# Mutational analysis of a minibinder against a MarR family regulator

The target is a MarR family DNA-binding transcriptional regulator from Bacillota.

Target sequence: MSNHHESVGKWISTIHRYSMIYKSRNVIQYGVGAGQWEFLNVLYQKDGISQDELAHKLNMDKTTTTRAVQKLESLGFVRRQSSEEDRRINLLFLTKMSLGIKTQFQSAMQQWTEILVQGFSEDERDLLLNMLKKISKNAVDYISDMERNV

Starting minibinder: SEEAEEALEFYESPENAPEEFMQLMSALQRNAEIVLKQADKLSPEELKEELEHFASTFVKDFERYAIFLEAKQ

Backbone model:
């Protein structure tokens, strides 16, 4: 393709900015910021995982993950418990409070997706998803290769 | 120390930390109330464990704030 006068990055930045606003508004009553949303999402799918596993699932550095978990702990969402199989490993569990709002949290996430794809056919939604996955993979692979070669 | 560094990094800024701490306390209290609204769905032992966890969380949050105050001096 020849010259493009529109940046892919402009649209990604706009979508990210409004996604952060939406996420923040849906959990602000619990003290949760948009930055903790993704960590909660992973834990709602599977808790009882280590902090290292949580960071790995999100392609997130350890410092950012530590801060997010610390915030969730301080709000009563998450607690640490030693693994019964290896007491040197601490596992992250959702509290009963967190589990009590799981449906509300997951419904909000699904609603945001439906808002974003409004007006698209099912075939267009599938194509869009695949293209976004490819863009994400290209970005992750490029940055990972650059850091590996430094 | 590592505890002092963690406490300093927990708050967005030193000047706003008192307000951040009070907002955290308010949010934690509201979150504990969610557990109480679910008391009928919990055994007495489960309810006691959850309330004890929230109590320990309050203590830990107070201790972090105290460490922050000492470290910022």
């Amino acid at each position: 393709m020849s010259n493009h006068h529109e940046s892919v990055g402009k649209w990604i930045s706009t979508i990210h900015r409004y996604s952060m606003i939406y996420k923040s508004r849906n959990v602000i009553q619990y003290g949760v910021g948009a930055g903790q949303w993704e960590f909660l999402n992973v834990l709602y799918q599977k808790d009882g995982i280590s902090q290292d596993e949580l960071a790995h699932k999100l392609n997130m550095d350890k410092t950012t993950t530590t801060r997010a978990v610390q915030k969730l702990e301080s709000l009563g969402f998450v607690r640490r418990q030693s693994s019964e199989e290896d007491r040197r490993i601490n596992l992250l569990f959702l509290t009963k409070m967190s589990l009590g709002i799981k449906t509300q949290f997951q419904s909000a996430m699904q609603q945001w997706t439906e808002i974003l794809v409004q007006g698209f056919s099912e075939d267009e939604r599938d194509l869009l998803l695949n293209m976004l996955k490819k863009i994400s993979k290209n970005a992750v692979d490029y940055i990972s290769d650059m850091e590996r070669n430094v | 120390s590592e505890e002092a560094e963690e406490a300093l990094e927990f708050y967005e800024s030193p000047e706003n930390a008192p307000e951040e701490f009070m907002q955290l306390m308010s949010a934690l209290q509201r979150n504990a109330e969610i557990v109480l609204k679910q008391a009928d769905k919990l055994s007495p032992e489960e309810l006691k464990e959850e309330l004890e966890h929230f109590a320990s969380t309050f203590v830990k949050d107070f201790e972090r704030y105290a460490i922050f105050l000492e470290a910022k001096q």

All structures and changes in binding described here are computed predictions, not measurements.

## 1. E49Q/H53F/F54E

The starting design is the first template. In its third helix, Glu49 has no lasting target contact, His53 lies against target Arg79, and Phe54 covers target Gly76 and Met97. Predicted binding is greatly reduced, and no reliable complex emerges. Placing a carboxylate against methionine is a plausible cause.

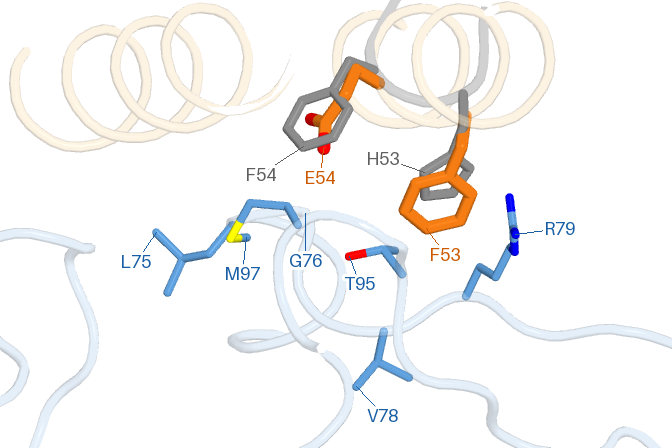
H53F/F54E overlaid on the template's pose near target Gly76, Arg79 and Met97, with old side chains gray, new ones orange and target residues blue. Each close-up shows one of several predicted models, with close polar atoms joined by dashes; some don't hold up in repeat predictions, and the text doesn't count them.

## 2. F10W/I34W

Phe10, in the first helix, rests on target Gln70, Lys71 and Ser74; Ile34, in the second, meets target Tyr30, Met97 and Ile101. The mutations sharply reduce predicted binding and leave the pose uncertain. Tryptophan may be too bulky for either site.

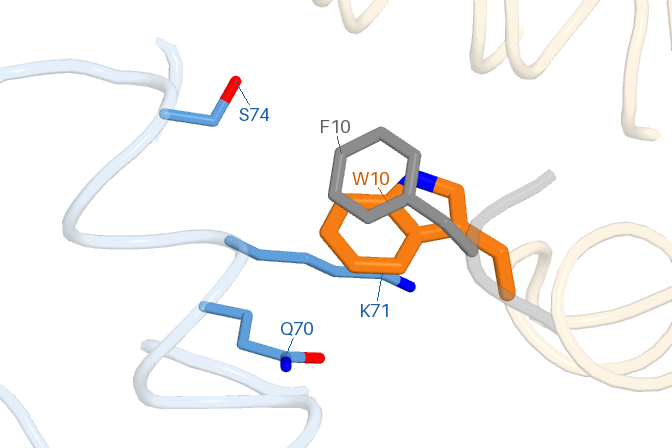
F10W beside target Gln70, Lys71 and Ser74.

## 3. F10L/N31K

Phe10 is replaced along with Asn31, which hydrogen-bonds to the backbone of target Tyr30 and Leu75. Predicted binding is again much reduced, with no dependable pose. Lysine probably cannot reproduce the short amide's bonding geometry, though losing the ring at position 10 may contribute.

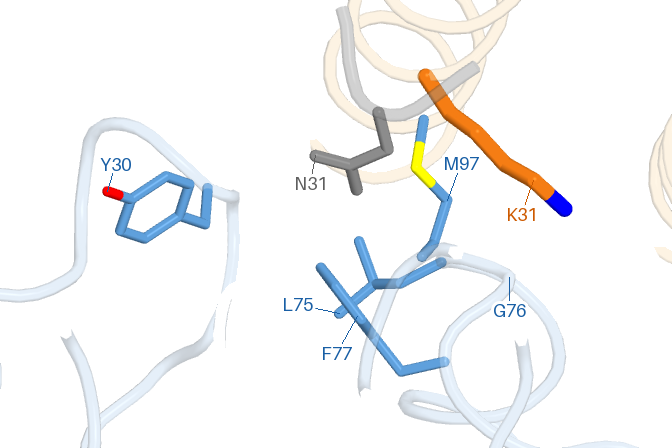
N31K among target Tyr30, Leu75 and Met97.

## 4. E6D/N31I/R64K

Glu6 and Arg64 only graze target Gln70 and Ser74, respectively, while Asn31 bonds to the target backbone. A large reduction in predicted binding follows, and the binder cannot be placed reliably. The outer mutations are conservative, so suspicion falls on isoleucine, whose side chain cannot hydrogen-bond.

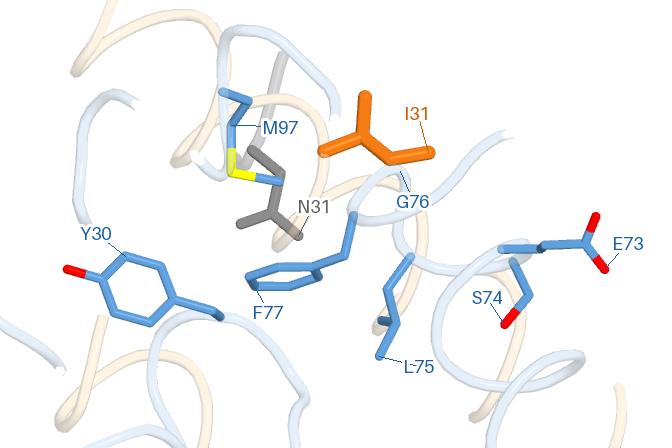
N31I overlaid on the template's pose near target Tyr30, Leu75 and Met97.

## 5. H53F/T57V

His53 adjoins target Arg79, and Thr57, a turn further along, touches target Ser74. Predicted binding is improved, and this variant becomes the template. Phe53 spans target Gly76, Arg79, Thr95 and Met97, while Val57 meets Ser74 and Gly76. Broader nonpolar coverage probably explains the gain, although neither mutation is isolated. H53F is thus an unlikely culprit in round 1.

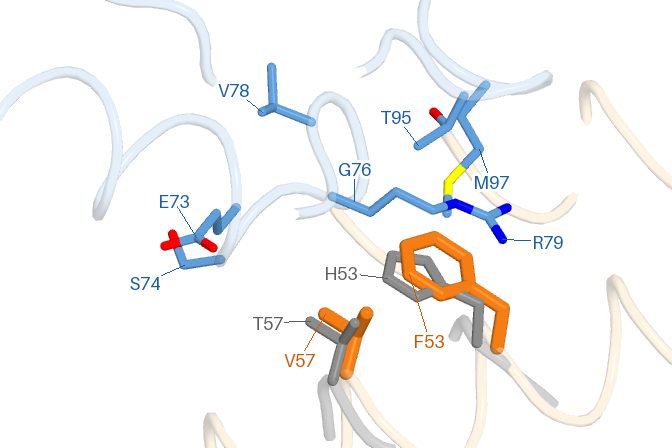
H53F/T57V facing target Ser74, Gly76, Arg79, Thr95 and Met97.

## 6. N16G/Q38M/D61N

Asn16 and Gln38, in the second helix, make no persistent target contact; Asp61, in the third, touches target Ser74. Together the mutations improve predicted binding and are carried into the template. Gly16 stays clear, Met38 reaches target Lys96 and Gly100, and Asn61 hydrogen-bonds to the backbone of target Ser74. Binder Glu20 also gains a salt bridge to target Lys71. Methionine's nonpolar reach and asparagine's ability to donate a hydrogen bond may both help.

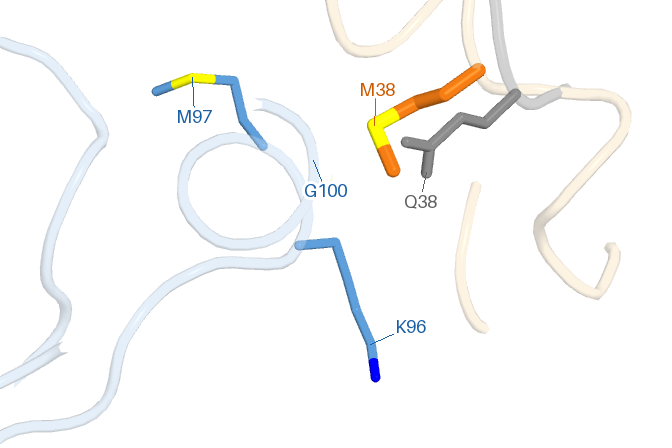
Q38M near target Lys96, Met97 and Gly100.

## 7. F10D/E50Q

Phe10 covers target Gln70, Lys71 and Ser74, and Glu50 hydrogen-bonds to the backbone of target Lys96 and Met97. Predicted binding is reduced. Asp10 merely brushes target Gln70, and Gln50 touches target Lys96 without the backbone bonds. Aspartate likely covers too little surface, while glutamine is a weaker acceptor than a carboxylate.

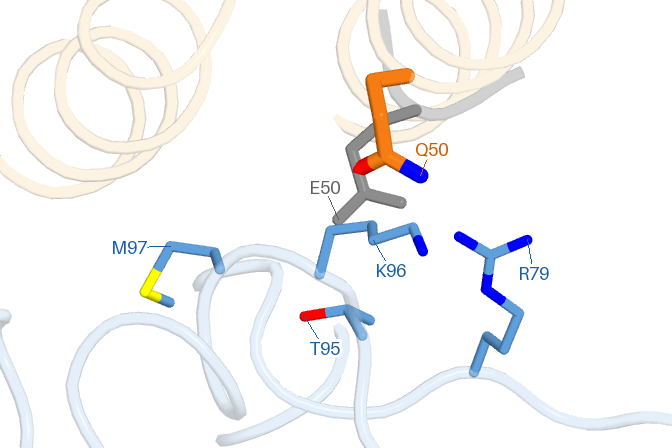
E50Q beside target Thr95, Lys96 and Met97.

## 8. A27V/M38V

In the second helix, Ala27 skims target Gln29, Tyr30, Gly31 and Leu75, while Met38 lies on target Lys96 and Gly100. This pair reduces predicted binding. Val27 gains contact with target Tyr30 and Gly31, but neighboring Arg30 loses its hydrogen bond to target Gln29, and Val38 hardly reaches methionine's partners. Valine may be too bulky at one site and too short at the other.

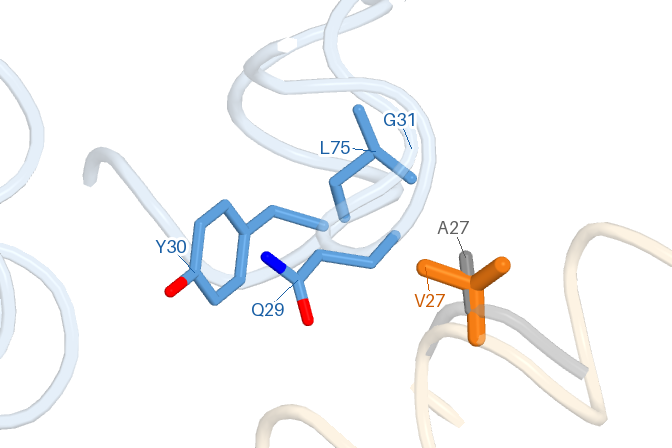
A27V near target Gln29, Tyr30, Gly31 and Leu75.

## 9. R30S/N31I/F53I

Arg30 bonds to the backbone of target Gln29, Asn31 to that of Tyr30 and Leu75, and Phe53 covers target Gly76, Arg79 and Thr95. The result is reduced predicted binding. Ser30 keeps the hydrogen bond, but Ile31 offers only nonpolar contact with target Leu75, Phe77 and Met97. Ile53 meets target Thr95 and Met97, leaving Gly76 and Arg79. The new packing apparently cannot replace the amide and the ring.

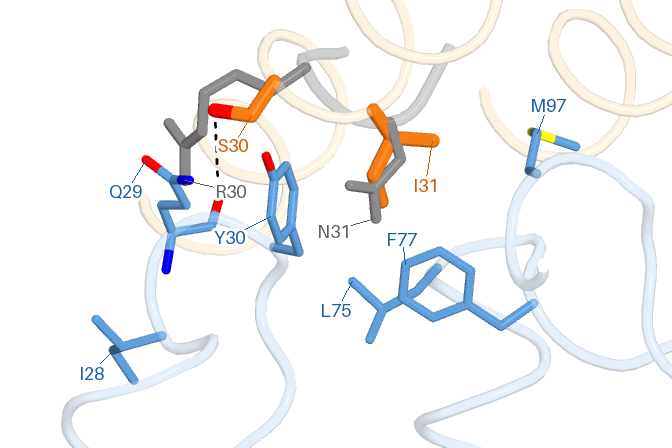
R30S/N31I near target Gln29, Tyr30, Leu75 and Met97.

## 10. F10V/E20S/N31H

These mutations replace the ring over target Gln70, Lys71 and Ser74, the salt bridge to Lys71, and the amide bonded to the target backbone. Predicted binding is strongly reduced, and no trustworthy pose remains. Histidine can hydrogen-bond but may not fit asparagine's place; the other losses could matter too.

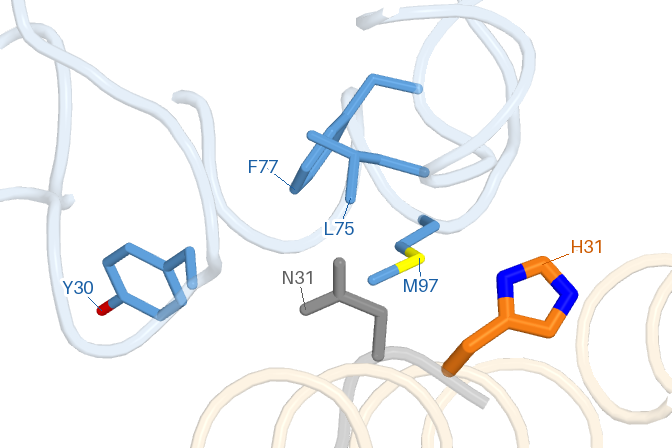
N31H among target Tyr30, Leu75, Phe77 and Met97.

## 11. A27T/N31F/E46Q

Ala27 sits lightly against target Tyr30 and Leu75, Asn31 bonds to their backbone, and Glu46, in the third helix, forms a salt bridge with target Lys96. The reduction in predicted binding is large. Thr27 touches target Leu75, Phe31 meets target Gly76 and Met97 without hydrogen bonds, and Gln46 disengages. Binder Ile34 loses target Tyr30 and Ile101, suggesting that the added bulk displaces the second helix.

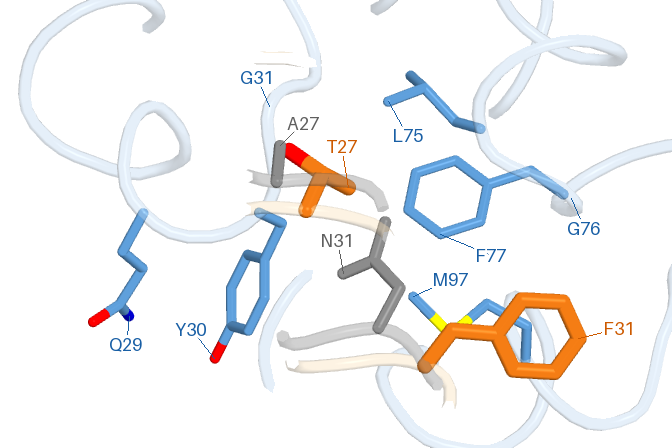
A27T/N31F near target Tyr30, Leu75, Gly76 and Met97.

## 12. Y11F/A27G/V35L

Tyr11, in a loop, has no stable target contact. Ala27 grazes the surface around target Tyr30, and Val35 touches target Met97. Predicted binding is essentially unchanged, and the template is kept. Phe11 brushes target Arg67, Gly27 remains marginal, and Leu35 still meets target Met97. These positions seem to tolerate modest changes.

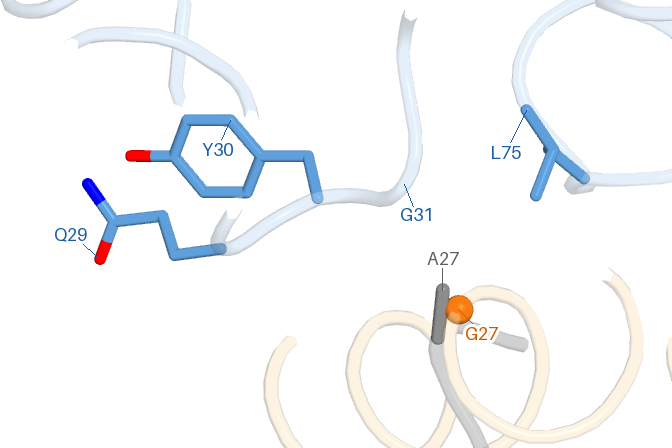
A27G near target Gln29, Tyr30, Gly31 and Leu75.

## 13. L24F/L42I

Leu24, in the second helix, rests against target Ser74 and Leu75, and loop residue Leu42 against target Lys96. Predicted binding is reduced. Phe24 additionally reaches target Lys71, but Ile42 loses contact, and binder Ile34 and Met38 part from target Ile101 and Gly100, respectively. Either the larger ring or the altered branching may unsettle the helix.

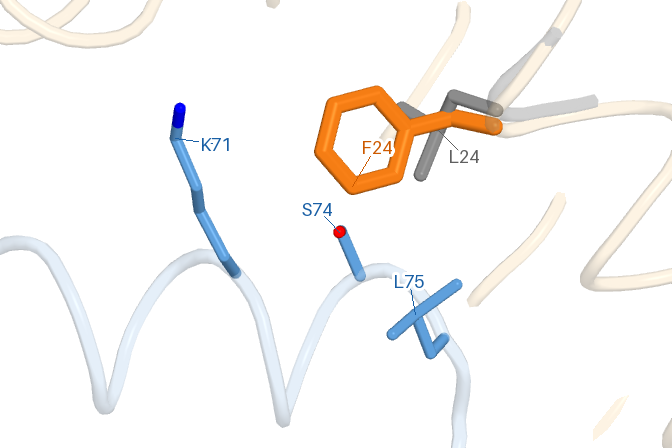
L24F beside target Lys71, Ser74 and Leu75.

## 14. L24F/L28I/L42M

Leu24 and Leu42 change again, now with Leu28, which contacts target Leu75. This combination also reduces predicted binding. Met42 preserves the contact with target Lys96, but Phe24 meets target Lys71 and Leu75 without Ser74, and Ile28 only skims the surface. The shared L24F may be a poor fit, although it is never tested alone.

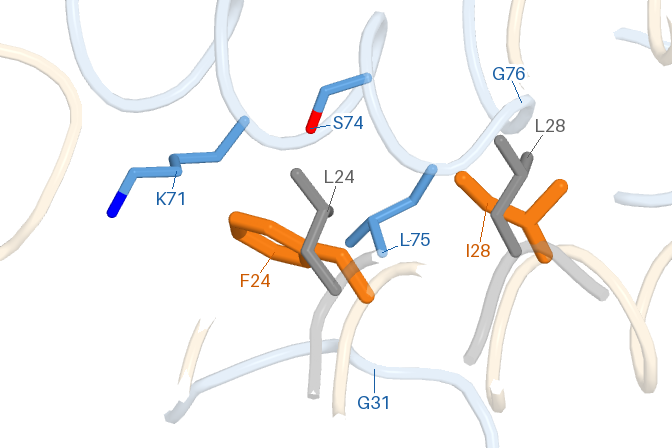
L24F/L28I facing target Lys71, Ser74 and Leu75.

## 15. E20P/E46R/F54L

Glu20 and Glu46 form salt bridges with target Lys71 and Lys96, respectively, and Phe54 covers target Gly76 and Met97. Predicted binding is severely reduced, leaving the complex ill defined. Proline can distort a helix, arginine may repel the target lysine, and leucine lacks a flat ring; any could contribute.

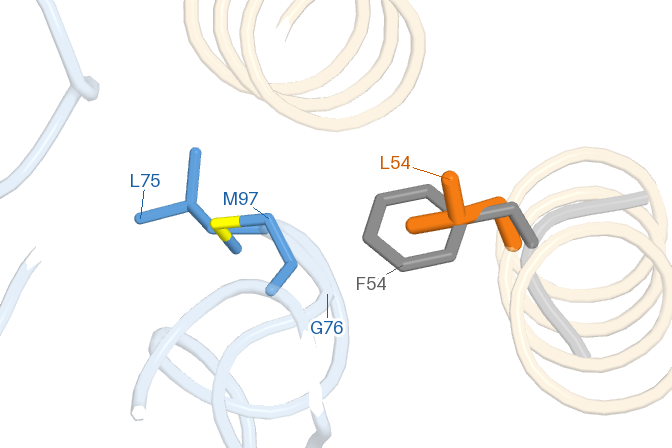
F54L overlaid on the template's pose near target Leu75, Gly76 and Met97.

## 16. G16N/L24G/V35L

Gly16 lies away from the target, Leu24 contacts target Ser74 and Leu75, and Val35 meets target Met97. The variant shows reduced predicted binding. Neither Asn16 nor Leu35 holds a contact, and Gly24 scarcely reaches target Leu75. Since V35L was tolerated in round 12, removing the leucine side chain at 24 is the likelier cause.

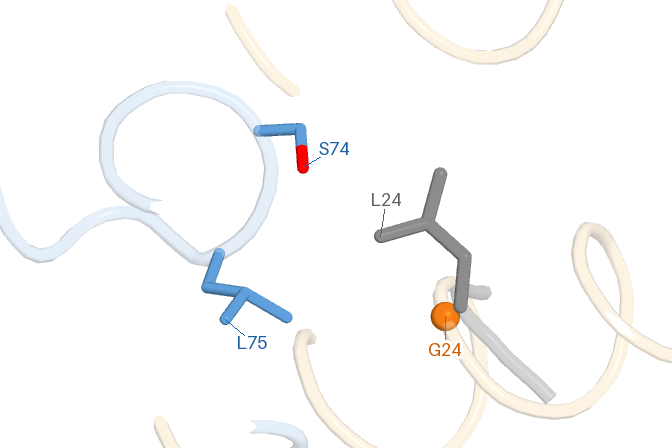
L24G beside target Ser74 and Leu75.

## 17. N31I/F54H/V57N

Asn31 bonds to the target backbone, Phe54 lies over target Gly76 and Met97, and Val57 touches target Ser74. Predicted binding is greatly reduced, with no credible arrangement of the chains. The mutations remove a hydrogen-bonding group while making nonpolar contacts polar, probably mismatching both kinds of site.

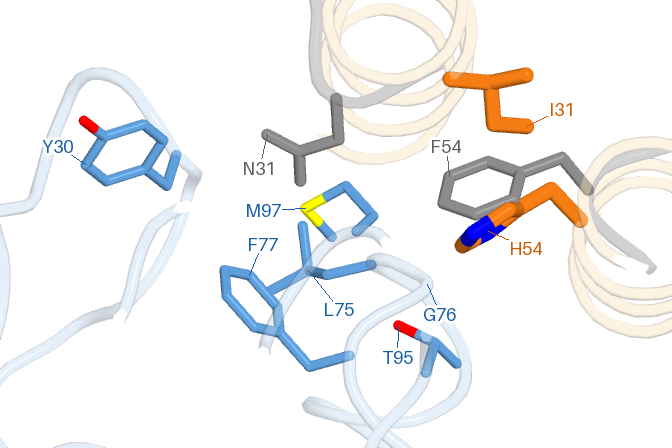
N31I/F54H overlaid on the template's pose near target Tyr30, Leu75, Gly76 and Met97.

## 18. E9T/F10R

Glu9 just brushes target Arg67, whereas Phe10 covers target Gln70, Lys71 and Ser74 and hydrogen-bonds to Lys71 through its own backbone. The pair reduces predicted binding. Thr9 stays marginal, Arg10 retains only target Gln70, and binder Glu20 loses its salt bridge. As with aspartate, a charged side chain seems a poor substitute for the ring.

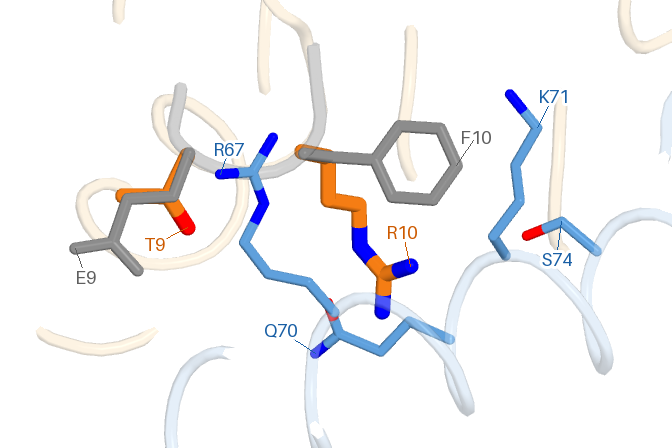
E9T/F10R near target Arg67, Gln70, Lys71 and Ser74.

## 19. N31K/M38F/F54E

Asn31 and Phe54 both adjoin target Met97, while Met38 contacts target Lys96 and Gly100. Predicted binding is heavily reduced, and the pose is unresolved. Introducing charges around the target methionine is probably costly, consistent with rounds 1 and 3; the effect of M38F cannot be separated.

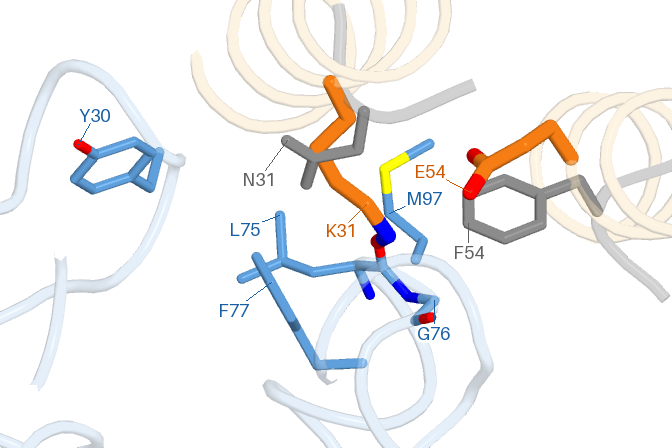
N31K/F54E around target Tyr30, Leu75, Gly76 and Met97.

## The best design and the target's preferences

The best design is the round 6 template, carrying N16G/Q38M/H53F/T57V/D61N. Its predicted binding is greatly improved over the start, and its interface is modelled with confidence.

Final sequence: SEEAEEALEFYESPEGAPEEFMQLMSALQRNAEIVLKMADKLSPEELKEELEFFASVFVKNFERYAIFLEAKQ

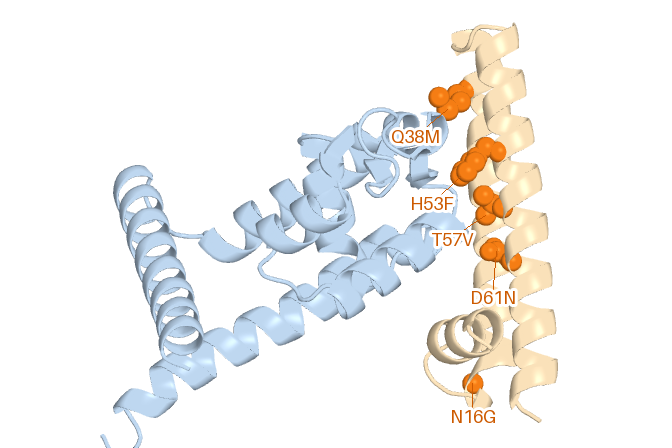
The final complex, with the target pale blue, the binder pale orange and side chains that differ from the start as orange spheres.

The predictions favor nonpolar coverage of target Ser74, Leu75, Gly76 and Met97, bordered by well-placed polar groups. On the binder, this means leucines at 24 and 28, Ile34, phenylalanines at 53 and 54, and Val57. Phe10 extends the coverage to target Gln70 and Lys71, and the long side chain of Met38 reaches target Lys96 and Gly100.

Among the binder's polar residues, Asn31 has the strongest support: it bonds to the backbone of target Tyr30 and Leu75, and every variant replacing it has reduced predicted binding. Asn61 and Glu50 also engage the target backbone, while Glu20 and Glu46 complement target Lys71 and Lys96.

The predictions disfavor replacing Asn31, Phe10 or Phe54, enlarging or removing the side chain at 24, and giving up the acids that face the target lysines. Because every round combines mutations, these preferences for individual positions remain inferences.